# Swapping side chains on a minibinder for a LytTR family regulator

The surface that the binder covers is a patch of helix, strand and loop on a LytTR family transcriptional regulator from Bacteroidota. Several leucines lie there among lysines and polar loop residues, near the target's C-terminal tail. The binder is a three-helix protein of 64 residues.

Target sequence: MEESPNNTLKPIVLKTSVGFIFYDYIEVIMCCADGNNTIVFTTLKESSVKILHRISYIEKKYQNEKFLRCHKSYMINLVYLEKLLVKTHQAQLKGGYTVPLSNDCWRKLRNLTETSI

Starting binder: SLSRERQVMQAARYLLMGGSKNPGVREIAEEMREALKTAKSWDELYRRIEALDARFQEIKAAQQ

A model of the two together, with the target as the first chain:
């Protein structure tokens, strides 16, 4: 591992069918499970990429990053979280993405919004 | 770890306050988003979350 300033988060390195791709945390919007693979959605020109790992593998490898596993099939980057859709128990993200929340995740998030001013 | 999971959930809760009718609360949500973008270490993120929590508690107290 190359030594870097402690004030910098490590890059995200993911395996694709043609090699490895590097992302900064801010470039990843969300991940969606696709069988044994994961579709990663990004802010870059190639806005989605198939990753040759299960979503749970990515979650574990990057457990120190500010992602939220909000559902069995979805993991979101908190930077892009905007609001909850109360009727459908979904999260809406910047960039037009809408993802479901597990019952547990919904309950945990609902409590704070119910006490908000 | 437990602290990281708590940070993630706490950050999510503040981000979701962006729809609040209270402008001070909306500001907290935007500052949380900036902290997620720009903090260079977990220690810096902790400090910024603690500061936002203190401001949120002040806003809550002022409305009672």
């Amino acid at each position: 591992m190359e030594e870097s300033p402690n004030n910098t988060l490590k890059p995200i390195v993911l395996k694709t069918s043609v090699g490895f791709i590097f992302y900064d945390y801010i470039e990843v919007i969300m991940c969606c499970a696709d069988g044994n693979n994961t579709i990663v959605f990004t802010t870059l020109k190639e806005s989605s990429v198939k990753i040759l790992h299960r979503i749970s593998y990515i979650e574990k490898k990057y457990q120190n990053e500010k992602f939220l596993r909000c559902h069995k099939s979805y993991m979101i980057n908190l930077v892009y979280l905007e609001k909850l859709l109360v009727k459908t128990h979904q999260a809406q993200l910047k960039g037009g993405y809408t993802v479901p929340l597990s019952n547990d995740c919904w309950r945990k998030l609902r409590n704070l919004t119910e006490t908000s001013i | 770890s437990l602290s990281r999971e708590r940070q993630v959930m706490q950050a999510a809760r503040y981000l979701l306050m962006g729809g609040s009718k209270n402008p001070g609360v909306r500001e907290i949500a935007e500052e949380m988003r900036e902290a997620l973008k720009t903090a260079k270490s977990w220690d810096e993120l902790y400090r910024r979350i603690e500061a936002l929590d203190a401001r949120f508690q002040e806003i809550k107290a002022a409305q009672q």

All structures and binding outcomes here come from computation, not measurement. Every swap is in the binder, and each mutant is made from and compared with the template, the best design so far.

## Val8 to Leu

Computed binding goes up sharply with Val8 to Leu. In helix 1, valine lies against target Leu68 and Leu78; leucine keeps Leu78 and trades Leu68 for Lys66. The longer side chain probably fills this greasy spot better. The mutant becomes the template.

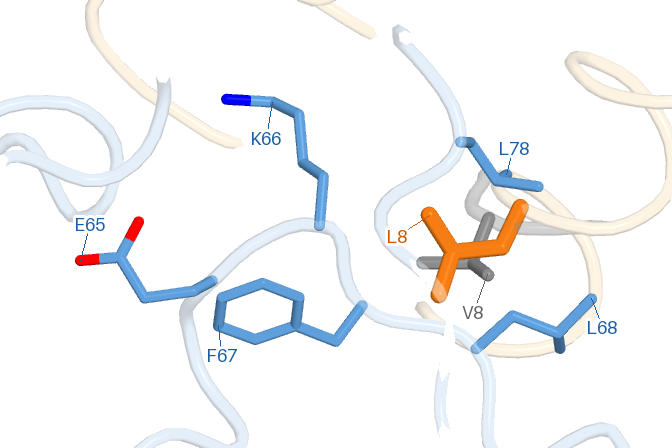
Val8 to Leu near target Lys66, Leu68 and Leu78, with the old side chain gray, the new one orange and target residues blue. These views use one predicted model apiece and draw its polar contacts as dashes; only those that persist from model to model count as bonds in the text.

## Glu5 to Pro, Leu15 to Phe, Leu16 to Phe, Asn22 to Ala

This mutant is predicted to destabilize the complex severely, and it has no reliable placement. In the template, Glu5 pairs with target Lys108, both leucines meet target Leu81, and Asn22 grazes target Ile117. Proline may disturb helix 1 and the rings may crowd the interface, but the effects cannot be separated.

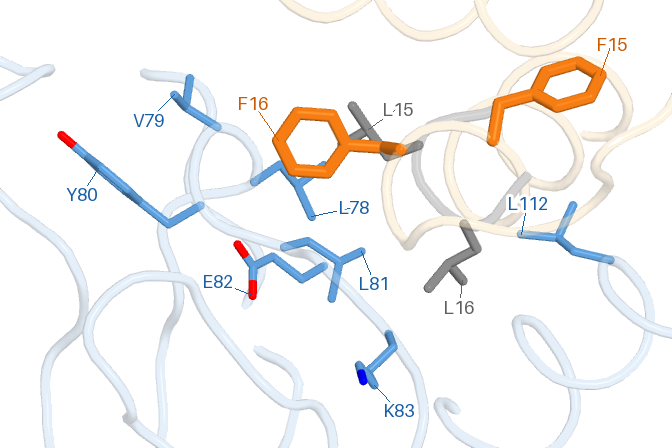
Leu15 and Leu16 to Phe, overlaid on the template's pose near target Leu78, Leu81 and Lys83.

## Arg33 to Tyr, Lys37 to Arg, Ala39 to Lys, Ile59 to Leu

Together these swaps are expected to reduce affinity greatly. Arg33 in helix 2 hydrogen-bonds to the backbone of target Val79 and Leu81, whereas tyrosine only leans on Val79. Position 37 loosens from target Ile26 and Val79, and position 59 leaves target Ile117. A new salt bridge from Lys39 to target Asp24 apparently cannot compensate.

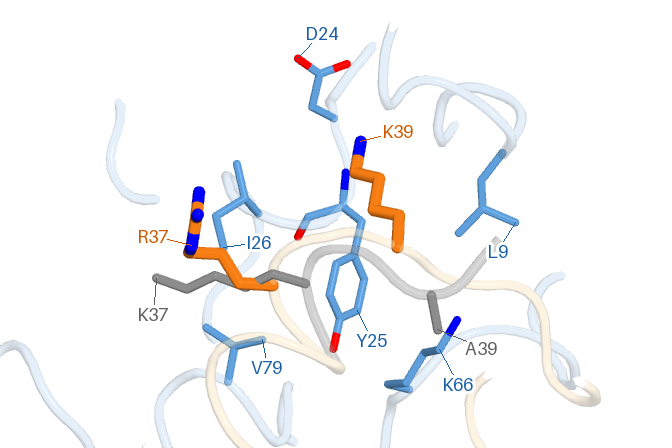
Ala39 to Lys and Lys37 to Arg near target Asp24, Ile26 and Val79, with the old binder overlaid on the new pose.

## Leu36 to Ala

Leu36 to Ala leaves computed binding about level. This helix 2 position gives up its side-chain contacts with target Lys66 and Leu78 and makes a backbone hydrogen bond to Lys66. Leucine's bulk seems dispensable, though the template retains it.

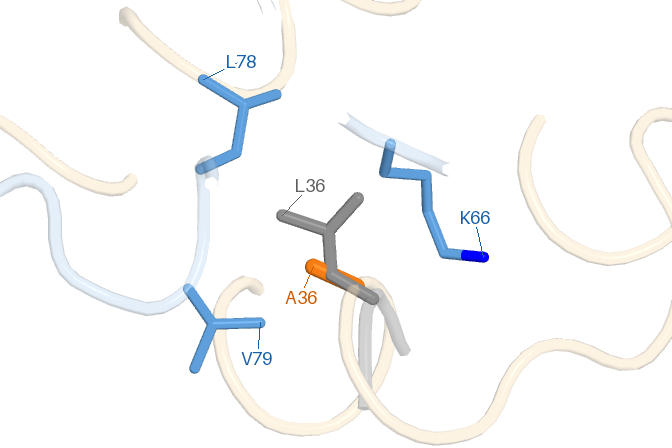
Leu36 to Ala beside target Lys66, Leu78 and Val79.

## Arg4 to Trp, Ala12 to Gly, Lys40 to Tyr, Lys60 to Glu

Computed binding goes down steeply for this set. Trp4 rests on target Gln63 in place of arginine's hydrogen bond to target Asn64. Gly12 hardly reaches target Leu78, which alanine covers, and glycine may also weaken helix 1. Tyr40 finds no lasting partner, while position 60 stays against target Ile117.

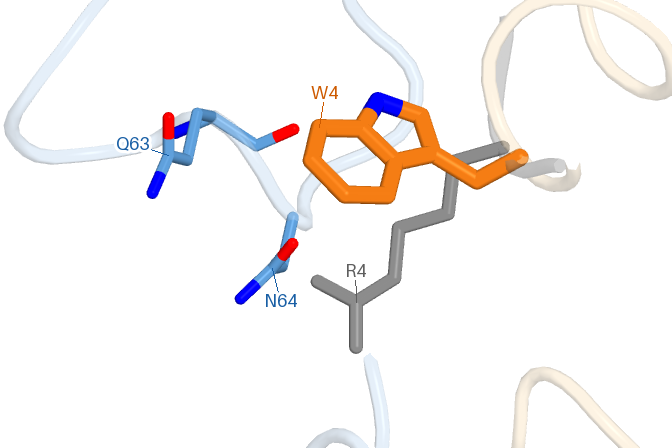
Arg4 to Trp beside target Gln63 and Asn64.

## Arg4 to Thr, Asn22 to Met, Leu36 to Asp, Lys40 to Val

These four are predicted to destabilize the complex strongly. Asp36 forms a salt bridge with target Lys66 but leaves target Leu78, and Val40 bonds backbone to backbone with target Leu9. Thr4 and Met22 hold nothing steadily. The binder also sits differently, which obscures each swap's effect.

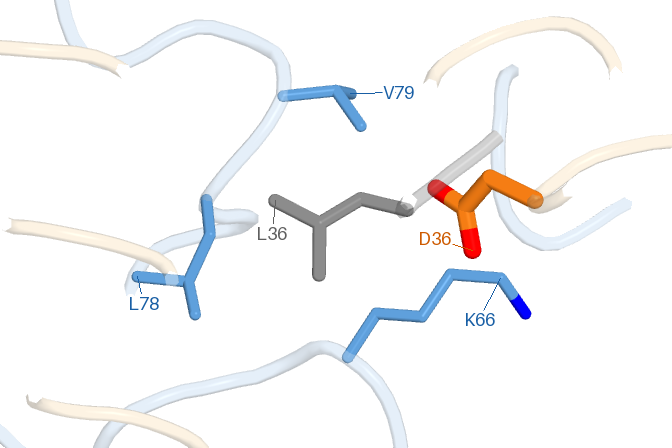
Leu36 to Asp near target Lys66, Leu78 and Val79.

## Ala11 to Ser, Lys40 to Tyr

The pair is expected to reduce affinity drastically, and the binder's position becomes uncertain. In the template, Ala11 only brushes target Leu78, and the loop residue Lys40 skims the target's N-terminal segment. Such light contacts do not explain the loss.

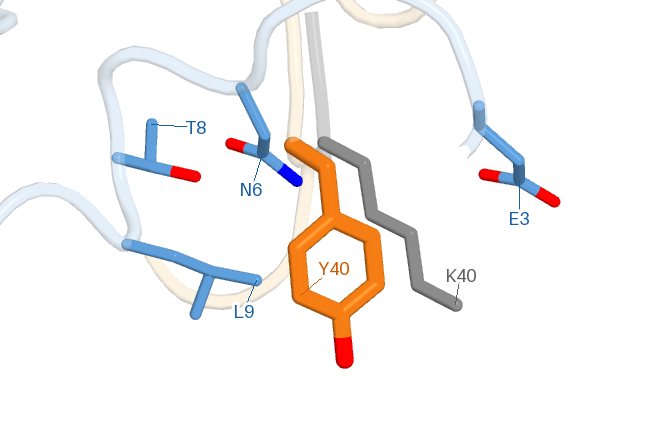
Lys40 to Tyr, overlaid on the template's pose near target Glu3, Asn6, Thr8 and Leu9.

## Arg4 to Leu

Expected affinity hardly changes with Arg4 to Leu. The hydrogen bond to target Asn64 disappears, and leucine just grazes target Gln63. That bond seems to contribute little, or contacts gained elsewhere offset its loss. Arg4 stays in the template.

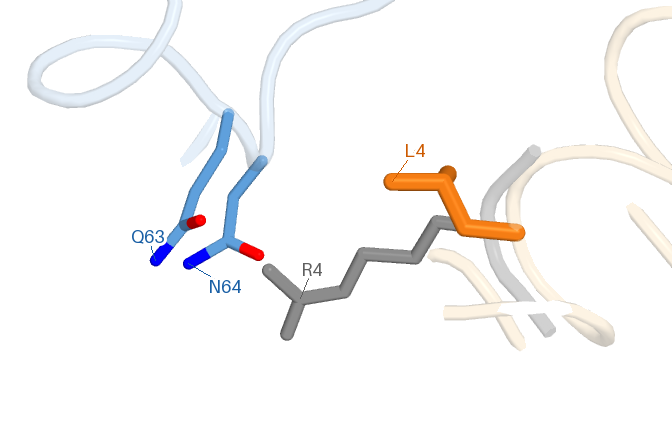
Arg4 to Leu beside target Gln63 and Asn64.

## Phe56 to Val

With Phe56 to Val, computed binding goes down a long way, and no dependable pose emerges. The ring in helix 3 lies against target Ile117. Valine is shorter and less suited to a helix, so it may fail to support either that contact or the binder's fold.

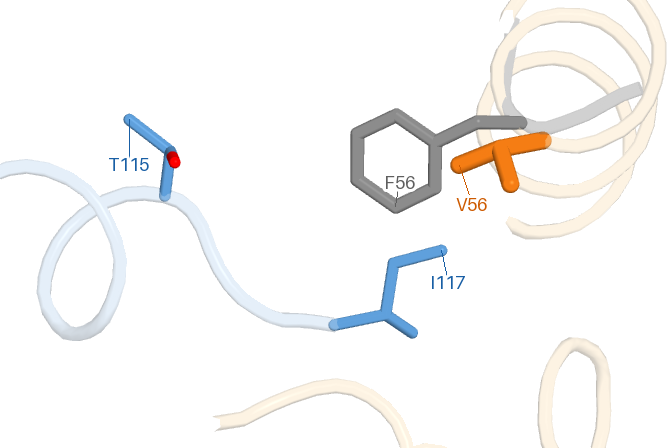
Phe56 to Val, overlaid on the template's pose near target Thr115 and Ile117.

## Glu5 to Lys, Gln63 to Met

This double swap is predicted to destabilize the complex heavily, leaving the binder without a trustworthy position. The template's Glu5 forms a salt bridge with target Lys108, and its Gln63 touches target Ile117. Turning attraction into repulsion is a plausible cause, though Met63 may contribute.

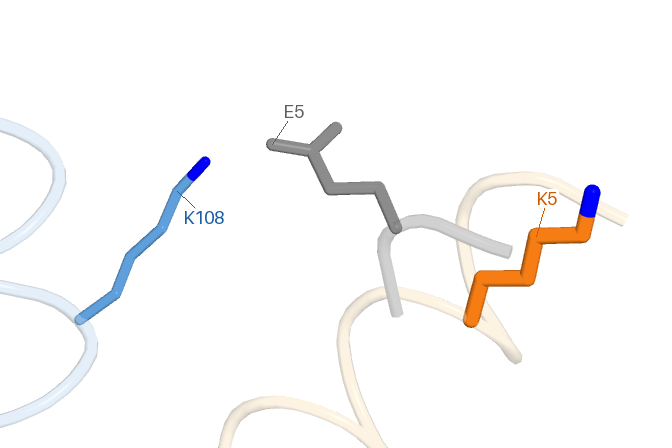
Glu5 to Lys, overlaid on the template's pose beside target Lys108.

## Arg13 to Ala, Gly19 to Asn

These two swaps are expected to enhance affinity. Ala13 in helix 1 still meets target Leu112, position 19 remains off the interface, and binder Phe56 gains target Ser116. A small nonpolar group may suit Leu112 better than arginine, or Asn19 may help its loop. Both enter the template.

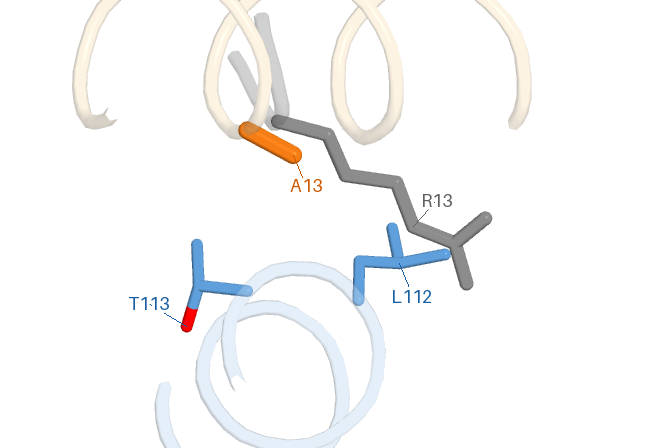
Arg13 to Ala beside target Leu112 and Thr113.

## Glu5 to Arg, Leu16 to Tyr, Val25 to Ala, Gln63 to Leu

Computed binding goes down for this combination. Arg5 abandons the salt bridge with target Lys108 for target Leu68 and the backbone of target Arg69. Tyr16 keeps target Leu84 and Thr113 but loses Leu81 and Lys83, suggesting a poorer fit for the ring. Leu63 picks up target Ile117, and position 25 stays out of contact.

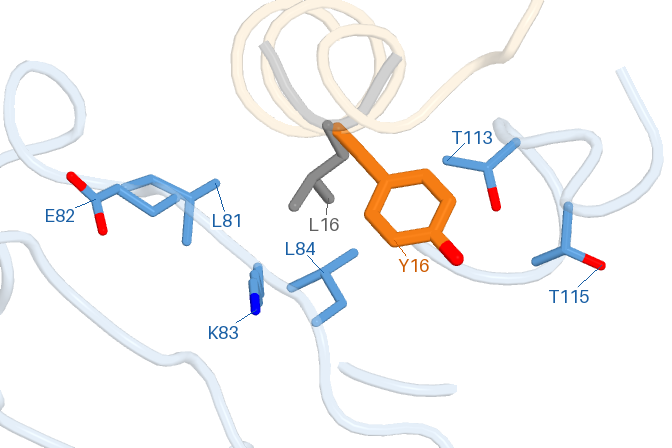
Leu16 to Tyr near target Leu81, Lys83, Leu84 and Thr113.

## Ala12 to Val, Phe56 to Tyr

The mutant is expected to reduce affinity. Val12 reaches beyond target Leu78 to Leu81 and Leu109, but binder Ala13 and Leu16 each lose a target leucine, as if wedged away. Tyr56 leaves target Ser116 and Ile117 and scarcely meets Glu114. Either swap could be responsible.

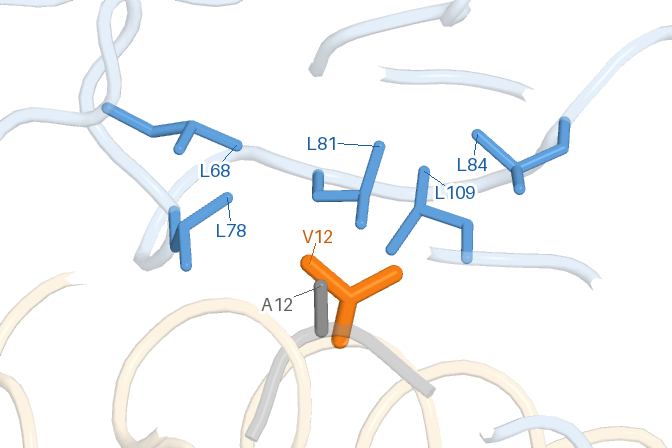
Ala12 to Val among target Leu78, Leu81 and Leu109.

## Met17 to Thr

Met17 to Thr is predicted to destabilize the complex greatly, with no convincing pose remaining. Methionine extends from the end of helix 1 to target Ser116. Short, branched threonine probably lacks that reach and may strain the helix, though one contact hardly accounts for so large a loss.

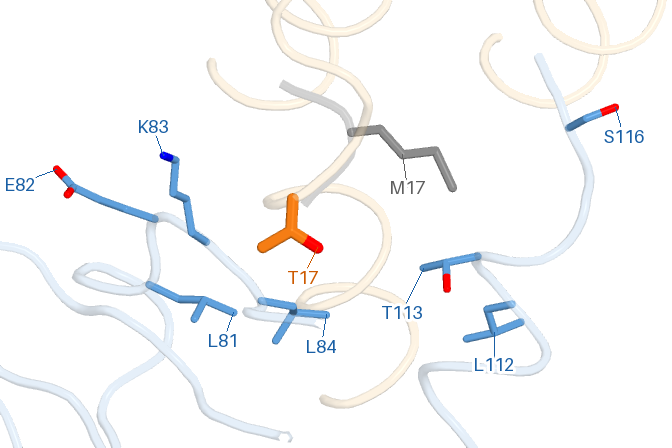
Met17 to Thr near target Leu112, Thr113 and Ser116.

## Leu36 to Lys

For Leu36 to Lys, computed binding goes down sharply, and the binder cannot be placed reliably. The template's leucine sits against target Lys66 and Leu78. Since alanine is tolerated in an earlier template, the likely trouble is a positive charge between a lysine and a hydrophobic side chain.

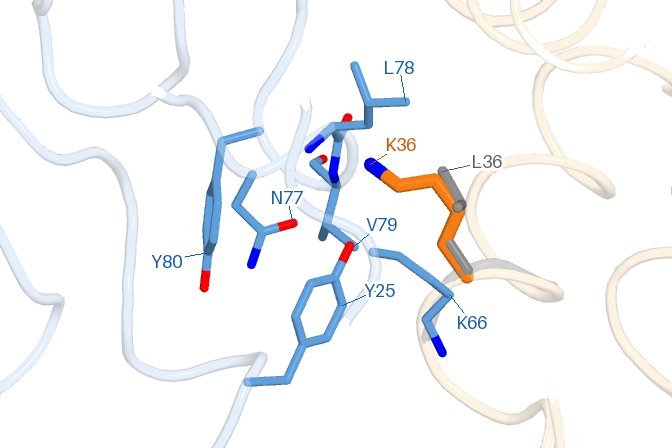
Leu36 to Lys, overlaid on the template's pose near target Lys66, Leu78 and Val79.

## Met9 to Lys

Met9 to Lys is expected to reduce affinity by a wide margin. From helix 1, methionine fills a pocket of target Leu68, Cys105, Lys108 and Leu109. Lysine loses Cys105 and Leu109 and brings like charge close to Lys108, while binder Glu5 loses its salt bridge. The pocket appears to need a nonpolar occupant.

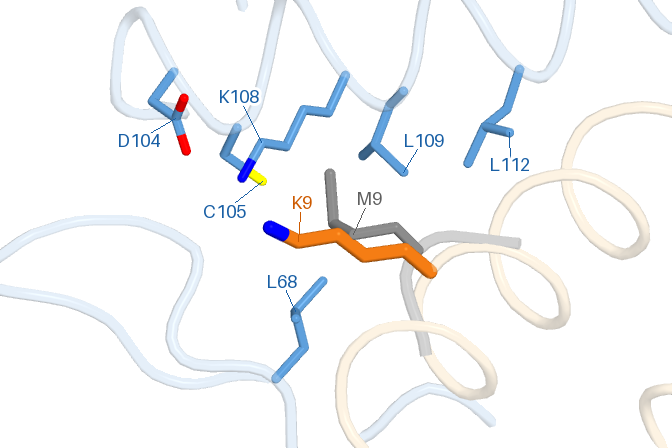
Met9 to Lys near target Leu68, Cys105, Lys108 and Leu109.

## Arg6 to Glu, Gln7 to Met, Met9 to Phe, Gly18 to Ala

This group is predicted to stabilize the complex. Phe9 meets the same four target residues as methionine, perhaps more snugly, and binder Leu8 regains target Leu68. The other three positions have no steady target contact but could help through the fold or overall charge. All four swaps join the template.

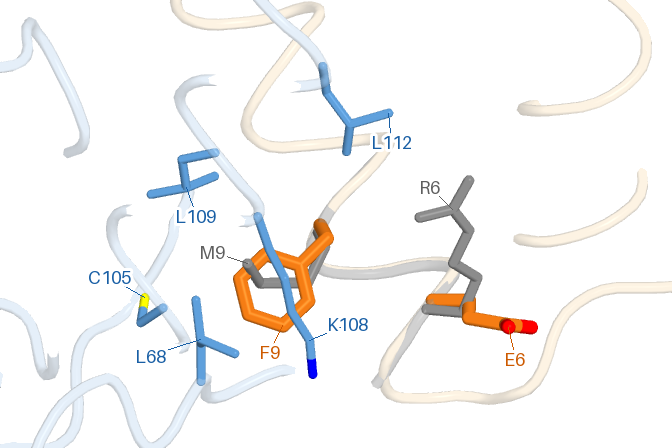
Met9 to Phe and Arg6 to Glu, shown with target Leu68, Cys105, Lys108 and Leu109.

## Phe9 to His, Leu45 to Asp

Computed binding goes down a great deal with this pair. The more polar His9 loses target Cys105. Asp45 in helix 3 adds a salt bridge to leucine's contact with target Lys66, yet binder Leu36 and Trp42 lose hydrogen bonds to target Lys66 and Asn64. Polarity at either site may be costly, and the template stands.

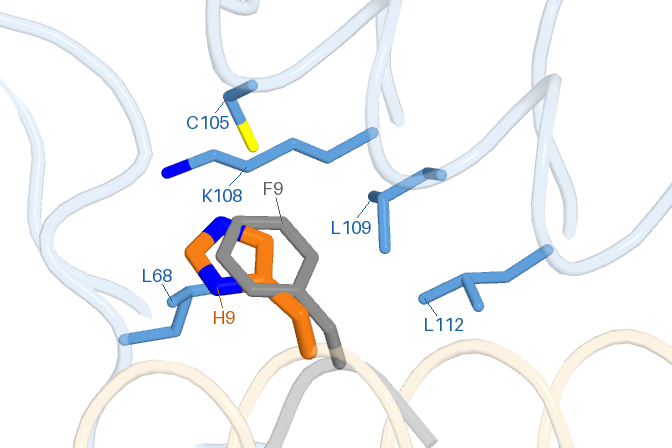
Phe9 to His near target Leu68, Cys105, Lys108 and Leu109.

## What the target wants from a binder

The best design carries Arg6 to Glu, Gln7 to Met, Val8 to Leu, Met9 to Phe, Arg13 to Ala, Gly18 to Ala and Gly19 to Asn. Its modelled interface is confident, and its predicted binding is far stronger than the starting binder's.

Final binder: SLSREEMLFQAAAYLLMANSKNPGVREIAEEMREALKTAKSWDELYRRIEALDARFQEIKAAQQ

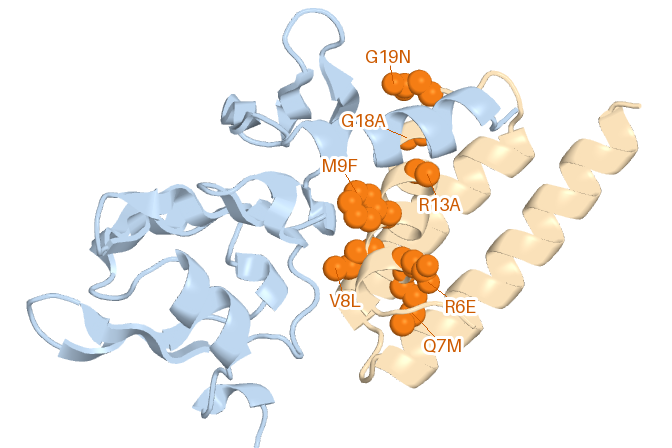
The whole final complex, with the target pale blue, the binder pale orange and side chains that differ from the start as orange spheres.

The predictions favor a hydrophobic face on helix 1: Leu8 against target Lys66, Leu68 and Leu78, and Phe or Met at position 9 in the pocket by target Cys105 and Leu109. They also favor keeping long Met17 and aromatic Phe56 against the target's tail.

Combined swaps give weaker support for acidic Glu5 beside target Lys108, small alanines at 12 and 13, leucines at 15, 16 and 45, and Arg33 bonding to the target's backbone. Position 4 tolerates leucine, and position 36 tolerates alanine.

The predictions disfavor lysine at 9 or 36, both beside target lysines, and short branched residues at 17 or 56. New salt bridges at 36, 39 or 45 do not rescue the mutants that carry them, so preserving the nonpolar fit looks more valuable than adding charge pairs.